# Mutating a minibinder against a bacterial anti-sigma factor antagonist

The target, a bacterial anti-sigma factor antagonist: MSLEIQIHKNIGAQNSDAVTVNLAGSLDTATAPDLERQLAPVLSGSVKDMIFDLAQLKFISSAGLRIFAAARKTLREHHGQASFVHMQPQIQEVFEIIRSLPGVAVFQDEAELDQYLAARQHSHAS

The starting 77-residue minibinder: PRRYRLFIFIDDDDEIRIILVVNGVTFEVSFGLEHDSLFDDFLFTVQRIINNPDLSEDEAADRIREAFLNFQRRISQ

Folding the sequences together gives this model.
Amino acid sequence: MSLEIQIHKNIGAQNSDAVTVNLAGSLDTATAPDLERQLAPVLSGSVKDMIFDLAQLKFISSAGLRIFAAARKTLREHHGQASFVHMQPQIQEVFEIIRSLPGVAVFQDEAELDQYLAARQHSHAS
Amino acid sequence: PRRYRLFIFIDDDDEIRIILVVNGVTFEVSFGLEHDSLFDDFLFTVQRIINNPDLSEDEAADRIREAFLNFQRRISQ
């Protein structure tokens, strides 16, 4: 019943307003408030891409799903996107469904994410 | 191709819709925040089924269908 949260700015990406959020453990009713509190200042800034790395996330509850949905909504208001990578099978099935909502992207690995970001930069240059 | 497909939609008003397709049969339920505890039970069950390496795709599909129908029954009470 613990969640470890690490938030990293993608400084190497330059002019990219991207943030990576690493989650390890369980995102449930007990831990969701901590995540919401830590995300709030990042979401209130200029972030365009929030990348959730879920490689070590073992469980997600309704509270967690609603935090992801709220983050997606905030990012969409700023013409950004939430992206989810490295999901374990039990998480991926749940996220397949959130993926069908506008403004959410789900990637199997970092290479797929990189391809998306490159294509998005091309689309924006149009 | 999976023997089942599970879709969960969360709209901007926090209403949730779940769609389950198993062997071409579609099941659907919609609900709000008042049922989050029952929804948590469903999510826990589904995540355990998916993470169980001993289940075949057909066995997982059957158990997910059962979990869905049980959840749907409970929120109808």

The target site includes a helical stretch bearing Ser62, Leu65, Arg66, Ala69 and Lys73, another from Pro89 to Ile97, and a loop from Lys58 to Ser61. It mixes nonpolar surface with polar and charged groups.

Every structure here is modeled, and every binding outcome is a computed prediction, not a measurement. Each mutant is made from the running best binder, and its mutations carry forward only if it takes over that role.

## Mutant 1

Is R5K a good idea or a bad idea for binding?

Neither: predicted binding holds steady, and the starting design stays. Binder position 5, on the first strand, keeps its positive charge, and neither arginine nor lysine makes lasting contact with the target in this pose.

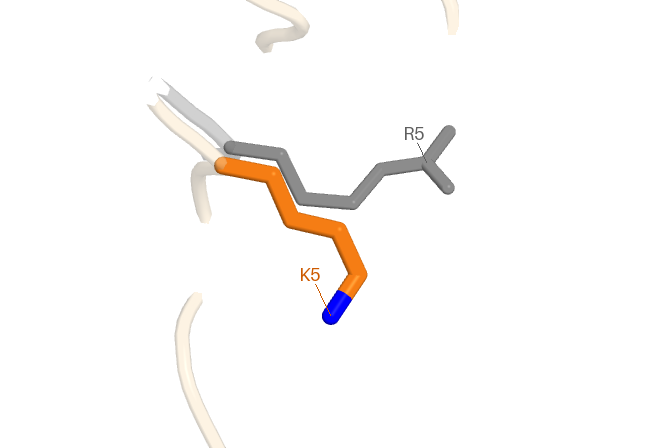
R5K, with no target residue near enough to draw; close-ups show old side chains in gray, new ones in orange and target residues in blue. Each close-up shows one of several predicted models, with close polar atoms joined by dashes; the text counts only contacts that most of the models share.

## Mutant 2

How does I10V fare against the target, compared with the running best?

It is predicted to fare better and is kept. On the binder's first strand, Ile10 rests against target Leu65 and Ala69, while the shorter valine reaches only Ala69. Binder Leu43 also loses contact with target Ser62. Less bulk may fit more comfortably, but these contacts do not explain the gain.

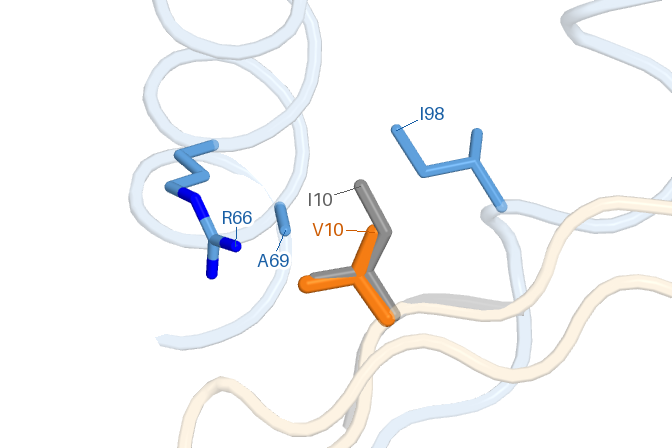
I10V near target Arg66, Ala69 and Ile98, with the old binder overlaid on the new pose.

## Mutant 3

How do V10Y, D11R and T26E affect the thermodynamic favorability of binding?

Predicted favorability falls steeply. Binder Val10 touches target Ala69 beforehand, whereas strand residues Asp11 and Thr26 have no stable partner. The mutant cannot be placed reliably on the target. Tyrosine may be too large where valine suits, though the other mutations could contribute.

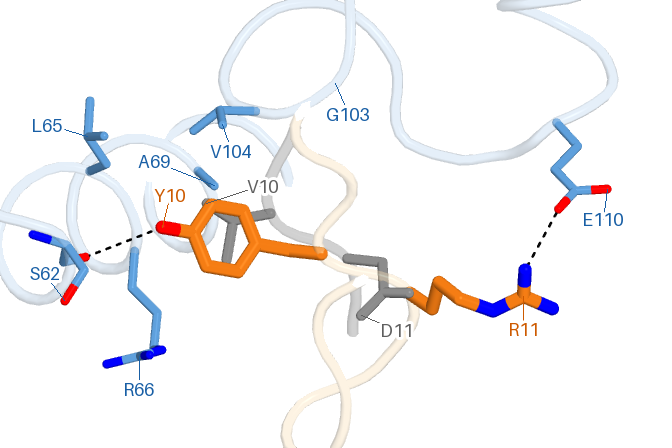
V10Y and D11R near target Ser62, Leu65, Arg66 and Ala69.

## Mutant 4

True or false: F9Q would outperform the running best in binding.

True, according to the prediction, so it carries forward. On the binder's first strand, Phe9 lies against target Ile97; with glutamine, the pose shifts and the contact moves to target Leu101. A polar amide is no obvious match for leucine, so the benefit may come from the repositioning.

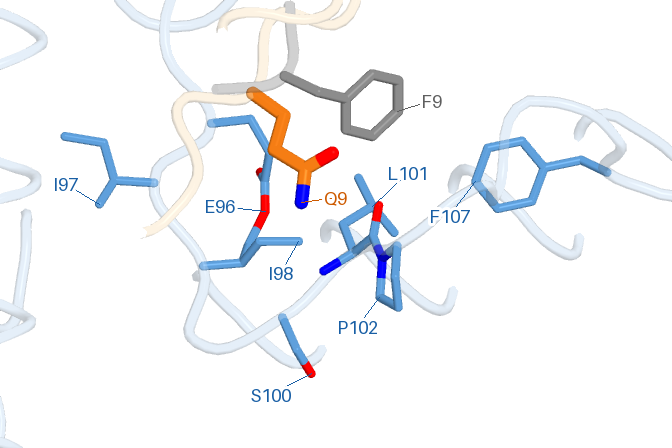
F9Q near target Glu96, Ile97 and Leu101.

## Mutant 5

Do R5H, L6H and F7H leave the target bound more firmly than the running best does?

No, far less firmly in the model. Binder position 5 loses the salt bridge it now has with target Asp114. Position 6 moves from grazing target Glu93 and Val94 to meeting Ile97, and position 7 trades target Glu96 and Leu117 for faint contact with Ile97 and Ser100.

The binder shifts, breaking its salt bridges to target Glu93 and Arg66 and pulling its Ile8 off target Val94. Three consecutive histidines may unsettle the first strand.

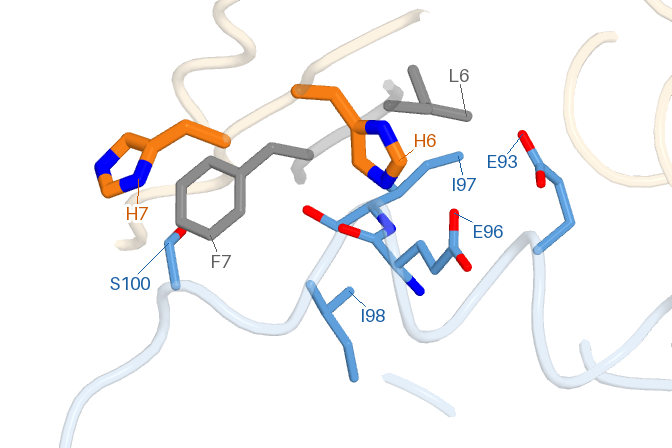
L6H and F7H near target Glu93, Ile97 and Ser100, with the old binder overlaid on the new pose.

## Mutant 6

Is N51D likely to hurt or help the interaction?

It is predicted to hurt. On the binder's first helix, both asparagine and aspartate touch target Gln90. Their shapes are similar, so the cost may lie in partly shielding a negative charge from water.

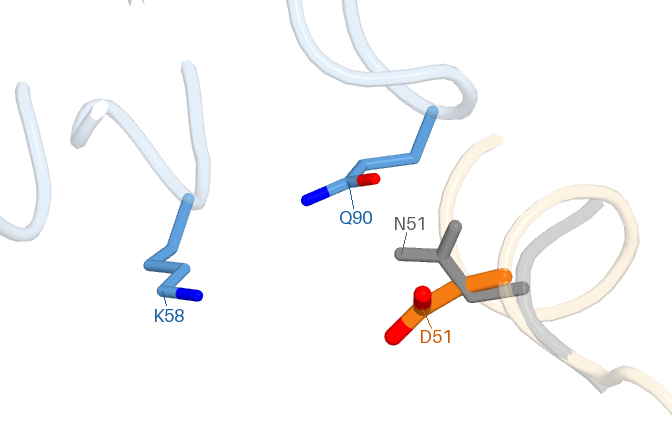
N51D near target Lys58 and Gln90.

## Mutant 7

V25E, I50V and N51A: good idea or bad idea?

A good idea: predicted affinity rises, and all three are kept. Binder position 25, on the third strand, has no regular target contact before or after. On the helix, Val50 retains isoleucine's contacts with target Pro89, Gln90 and Glu93, and Ala51 still meets target Gln90.

Binder Tyr4 and Asp12 gain contacts with target Glu93 and Lys73, respectively. Smaller helix side chains may let the binder settle closer, but no single mutation can take the credit.

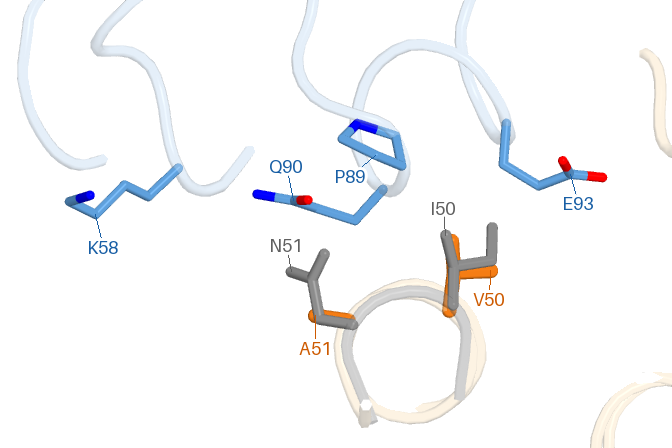
I50V and N51A near target Pro89, Gln90 and Glu93.

## Mutant 8

How does D12W fare compared with the running best?

It fares worse in the prediction. The binder's loop residue Asp12 touches target Lys73, and tryptophan keeps that contact while adding target Ala70. The extra contact brings no reward, perhaps because the large ring fits awkwardly.

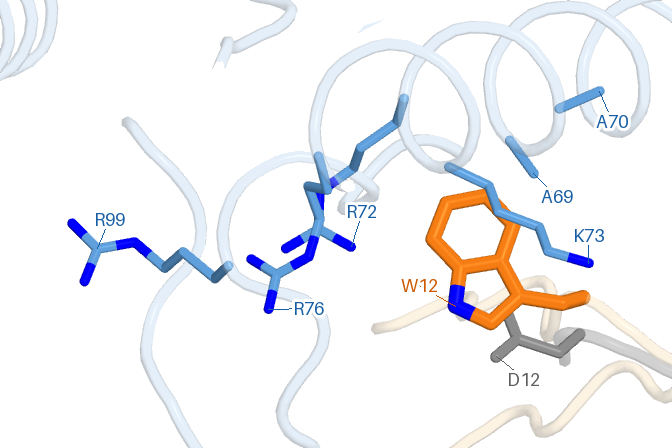
D12W near target Ala70, Arg72 and Lys73.

## Mutant 9

What do I8Y, D36Q and Q47L do to the favorability of binding?

It drops sharply in the model, and no dependable pose emerges. Beforehand, binder Ile8 touches target Val94, while binder Asp36 hydrogen-bonds to target Ser62 and pairs with Arg66's charge. Binder Gln47 hydrogen-bonds to the backbone of target Ile60. Added bulk, a lost charge or a lost amide could each be responsible.

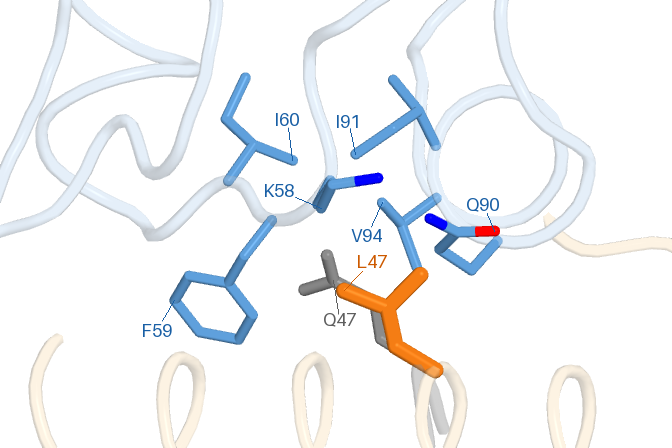
Q47L, overlaid on the earlier pose, near target Phe59, Ile60, Gln90 and Val94.

## Mutant 10

True or false: D40H would outperform the running best.

False, it is predicted to underperform badly. From the binder's first helix, Asp40 hydrogen-bonds to both the backbone and side chain of target Ser62. With histidine, the binder's placement becomes uncertain. A compact carboxylate can accept both bonds, an arrangement the ring probably cannot reproduce.

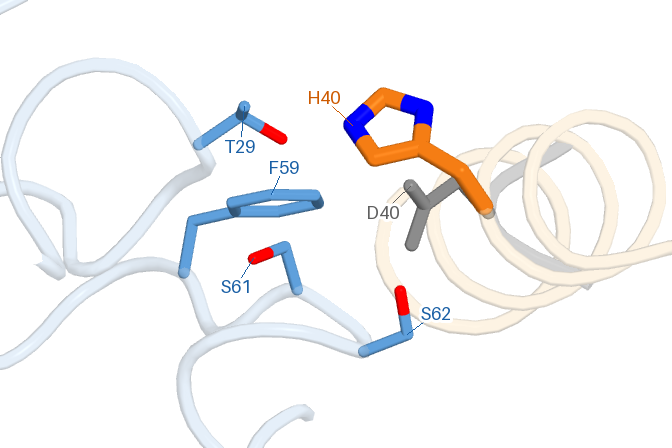
D40H near target Thr29, Phe59, Ser61 and Ser62.

## Mutant 11

Does Q47M leave the target bound more firmly?

No, the predicted grip is much weaker. Like the binder's helical Gln47, methionine lies against target Phe59, Gln90 and Val94. It also touches target Ile60, but lacks the amide that hydrogen-bonds to that backbone. Binder Leu43 loses target Ser62 and Leu65, and binder Asp12 loses target Lys73. The backbone bond appears to align the helix in a way that packing alone cannot.

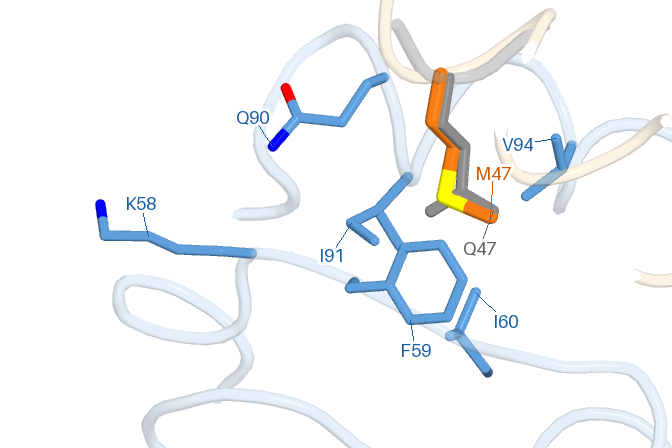
Q47M near target Phe59, Ile60, Gln90 and Val94.

## Mutant 12

Are R5G, Q47F and V50N likely to hurt or help?

They are expected to hurt greatly, and the model finds no convincing pose. Binder Arg5 only grazes target Glu93, but glycine could loosen its strand. Phenylalanine cannot supply Gln47's bond to target Ile60, and asparagine puts a polar group where Val50 meets target Pro89, Gln90 and Glu93. Their separate costs are unknown.

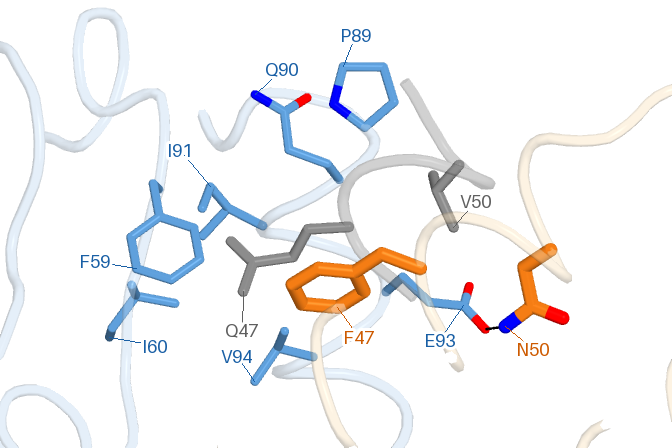
Q47F and V50N near target Ile60, Pro89, Gln90 and Glu93.

## Mutant 13

Is L6K a good idea or a bad idea?

A bad idea: predicted binding plunges. Binder Leu6 rests against target Glu93, yet lysine makes no lasting contact despite its complementary charge. The pose shifts, separating binder Arg2, Ile8 and Leu43 from target Glu93, Val94 and Ser62, respectively. Leucine's nonpolar bulk may help hold the first strand in place.

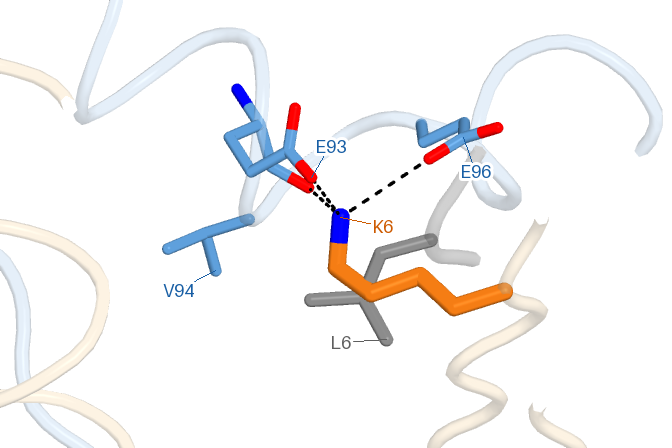
L6K near target Glu93, Val94 and Glu96.

## Mutant 14

How does D12A fare against the target?

It is predicted to fare about equally, so the binder keeps Asp12. Alanine preserves the contact with target Lys73. The negative charge therefore seems dispensable, which points to bulk as the trouble with D12W.

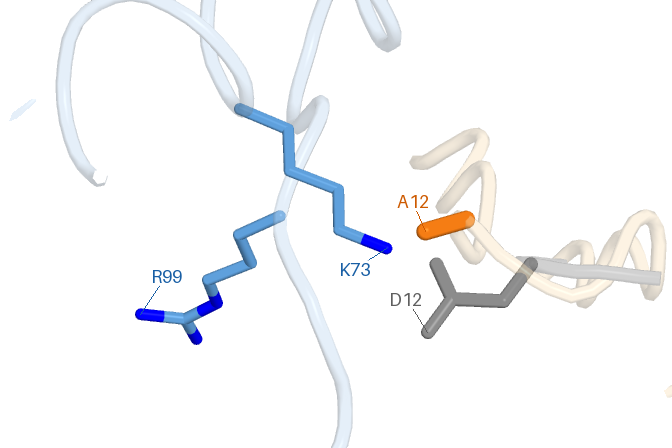
D12A near target Lys73 and Arg99.

## Mutant 15

How is the favorability of binding affected by Y4R, I19Y and F39N?

Computed favorability goes far down, with no trustworthy pose. Beforehand, binder Tyr4 touches target Glu93, and binder Phe39 covers target Ser62 and Leu65. Removing those rings may strip away useful packing. Binder Ile19, on the second strand, has no consistent target contact, but tyrosine there could disturb the fold.

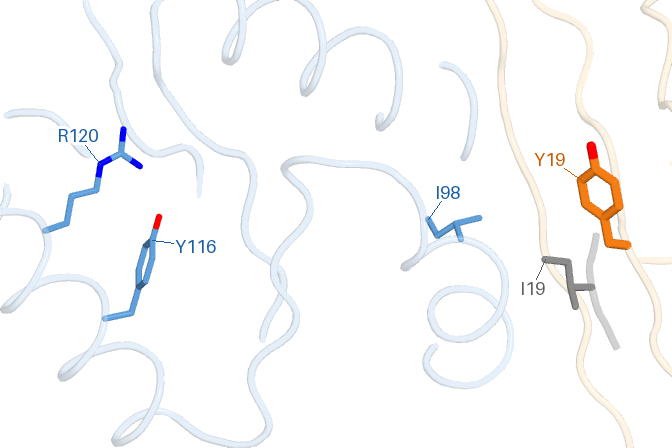
I19Y near target Ile98, Tyr116 and Arg120.

## Mutant 16

True or false: the mutant with I8H, E28L and D40H would outperform the running best.

False, it falls far behind in the prediction and cannot be positioned reliably. Histidine replaces the binder's nonpolar Ile8 against target Val94, while binder Glu28 has no regular target contact to lose. D40H, which removes the carboxylate bonded to target Ser62, is very damaging alone, so this says little about the other two.

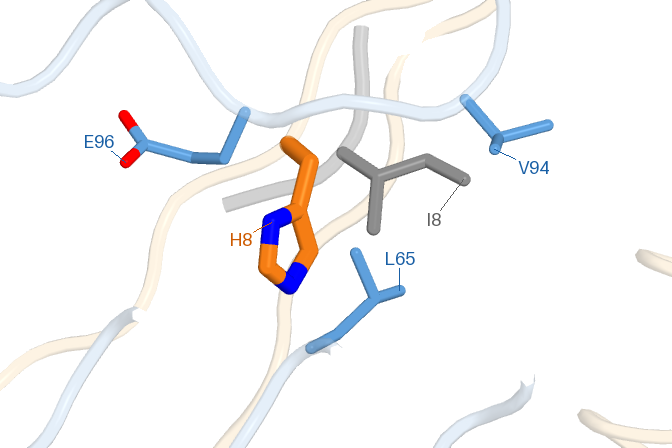
I8H, overlaid on the earlier pose, near target Leu65, Val94 and Glu96.

## Mutant 17

Do F7R, L33R and F44Y leave the target bound more firmly?

Yes, more firmly in the model, and all three carry forward. At this stage binder Phe7 contacts target Ile97, Ile98, Phe107 and Tyr116, whereas arginine merely brushes target Glu96. Binder loop position 33 stays against target Arg66, and Tyr44 preserves the helix's aromatic contact with target Phe59.

The pose shifts, and binder Asp36 loses its hydrogen bond to target Ser62. The contacts do not account for the gain, and no mutation is tested alone.

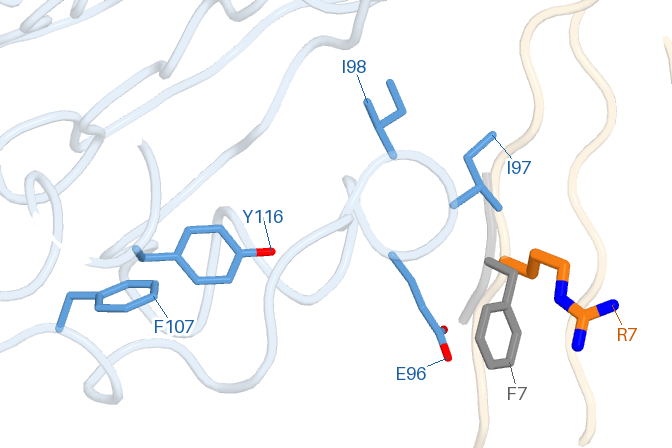
F7R near target Glu96, Ile97, Ile98, Phe107 and Tyr116.

## Mutant 18

Are D40S, L43A and V46K likely to hurt or help?

They are predicted to hurt severely. Along the binder's first helix, Ser40 lacks aspartate's bonds to target Ser62 and only skims nearby residues. Ala43 touches target Phe59 instead of spanning Ser61, Ser62, Leu65 and Val94. Lys46 exchanges target Val94 for a salt bridge with Glu93.

The shifted binder gains other contacts with target Ser62, but its Asp14, Phe39 and Gln47 lose interactions with target Arg66, Leu65 and Phe59, respectively. The new contacts apparently cannot replace the old fit.

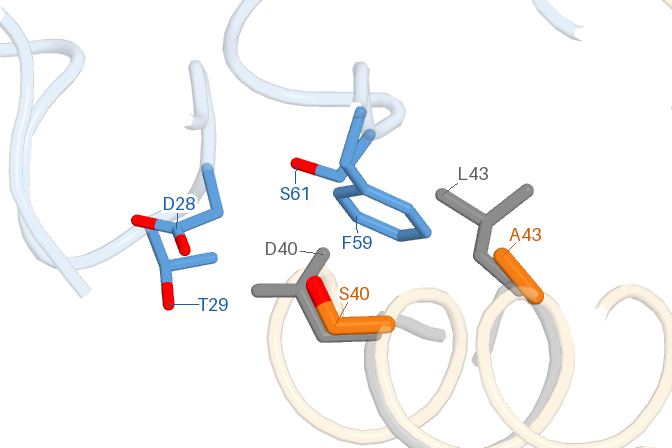
D40S and L43A near target Thr29, Phe59 and Ser61, with the old binder overlaid on the new pose.

## Mutant 19

R7L, R33K and A51E: good idea or bad idea?

A bad idea: predicted binding drops a long way. Binder Leu7 sits more fully against target Glu96, and Lys33 still meets target Arg66. Glu51 scarcely reaches target Gln90, which alanine contacts, while binder Leu43 and Gln47 lose target Ser62 and Val94, respectively. Given N51D, the acid at position 51 is a plausible but unproven cause.

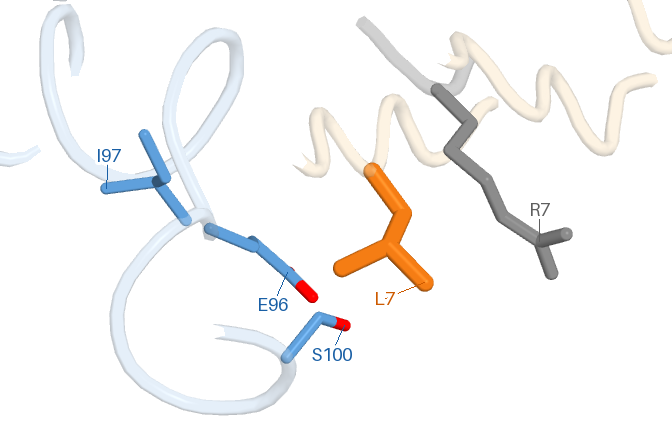
R7L near target Glu96, Ile97 and Ser100.

## What this target wants

The overall best is mutant 17, predicted to bind far better than the start. It carries F7R, F9Q, I10V, V25E, L33R, F44Y, I50V and N51A.

Its sequence: PRRYRLRIQVDDDDEIRIILVVNGETFEVSFGREHDSLFDDFLYTVQRIVANPDLSEDEAADRIREAFLNFQRRISQ

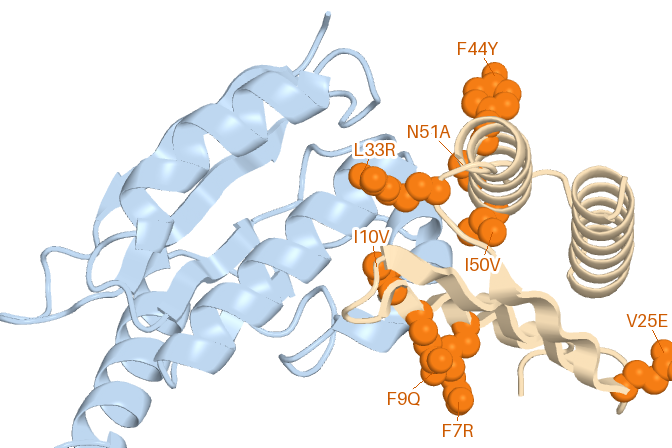
The final complex, with the target pale blue, the binder pale orange and side chains that differ from the start as orange spheres.

The predictions favor two polar anchors on the binder's first helix: aspartate at 40 for target Ser62, and glutamine at 47 for the backbone of target Ile60. Around them, the best design places Phe39 and Leu43 against target Leu65, Val46 against target Val94, and an aromatic ring at 44 against target Phe59. Its Asp14 and Asp36 pair with target Arg66, and its Arg2 with target Glu93, though none of these surrounding positions is tested alone.

On the binder's first strand, the predictions favor leucine at 6, glutamine at 9 and valine at 10. Small nonpolar residues at 50 and 51 appear to suit the surface around target Gln90, on the evidence of a combined mutant.

The predictions argue against a bulky ring at binder position 12, an acid at 51, lysine at 6, and giving up either anchor's hydrogen bonds, even for a side chain that fills the same space.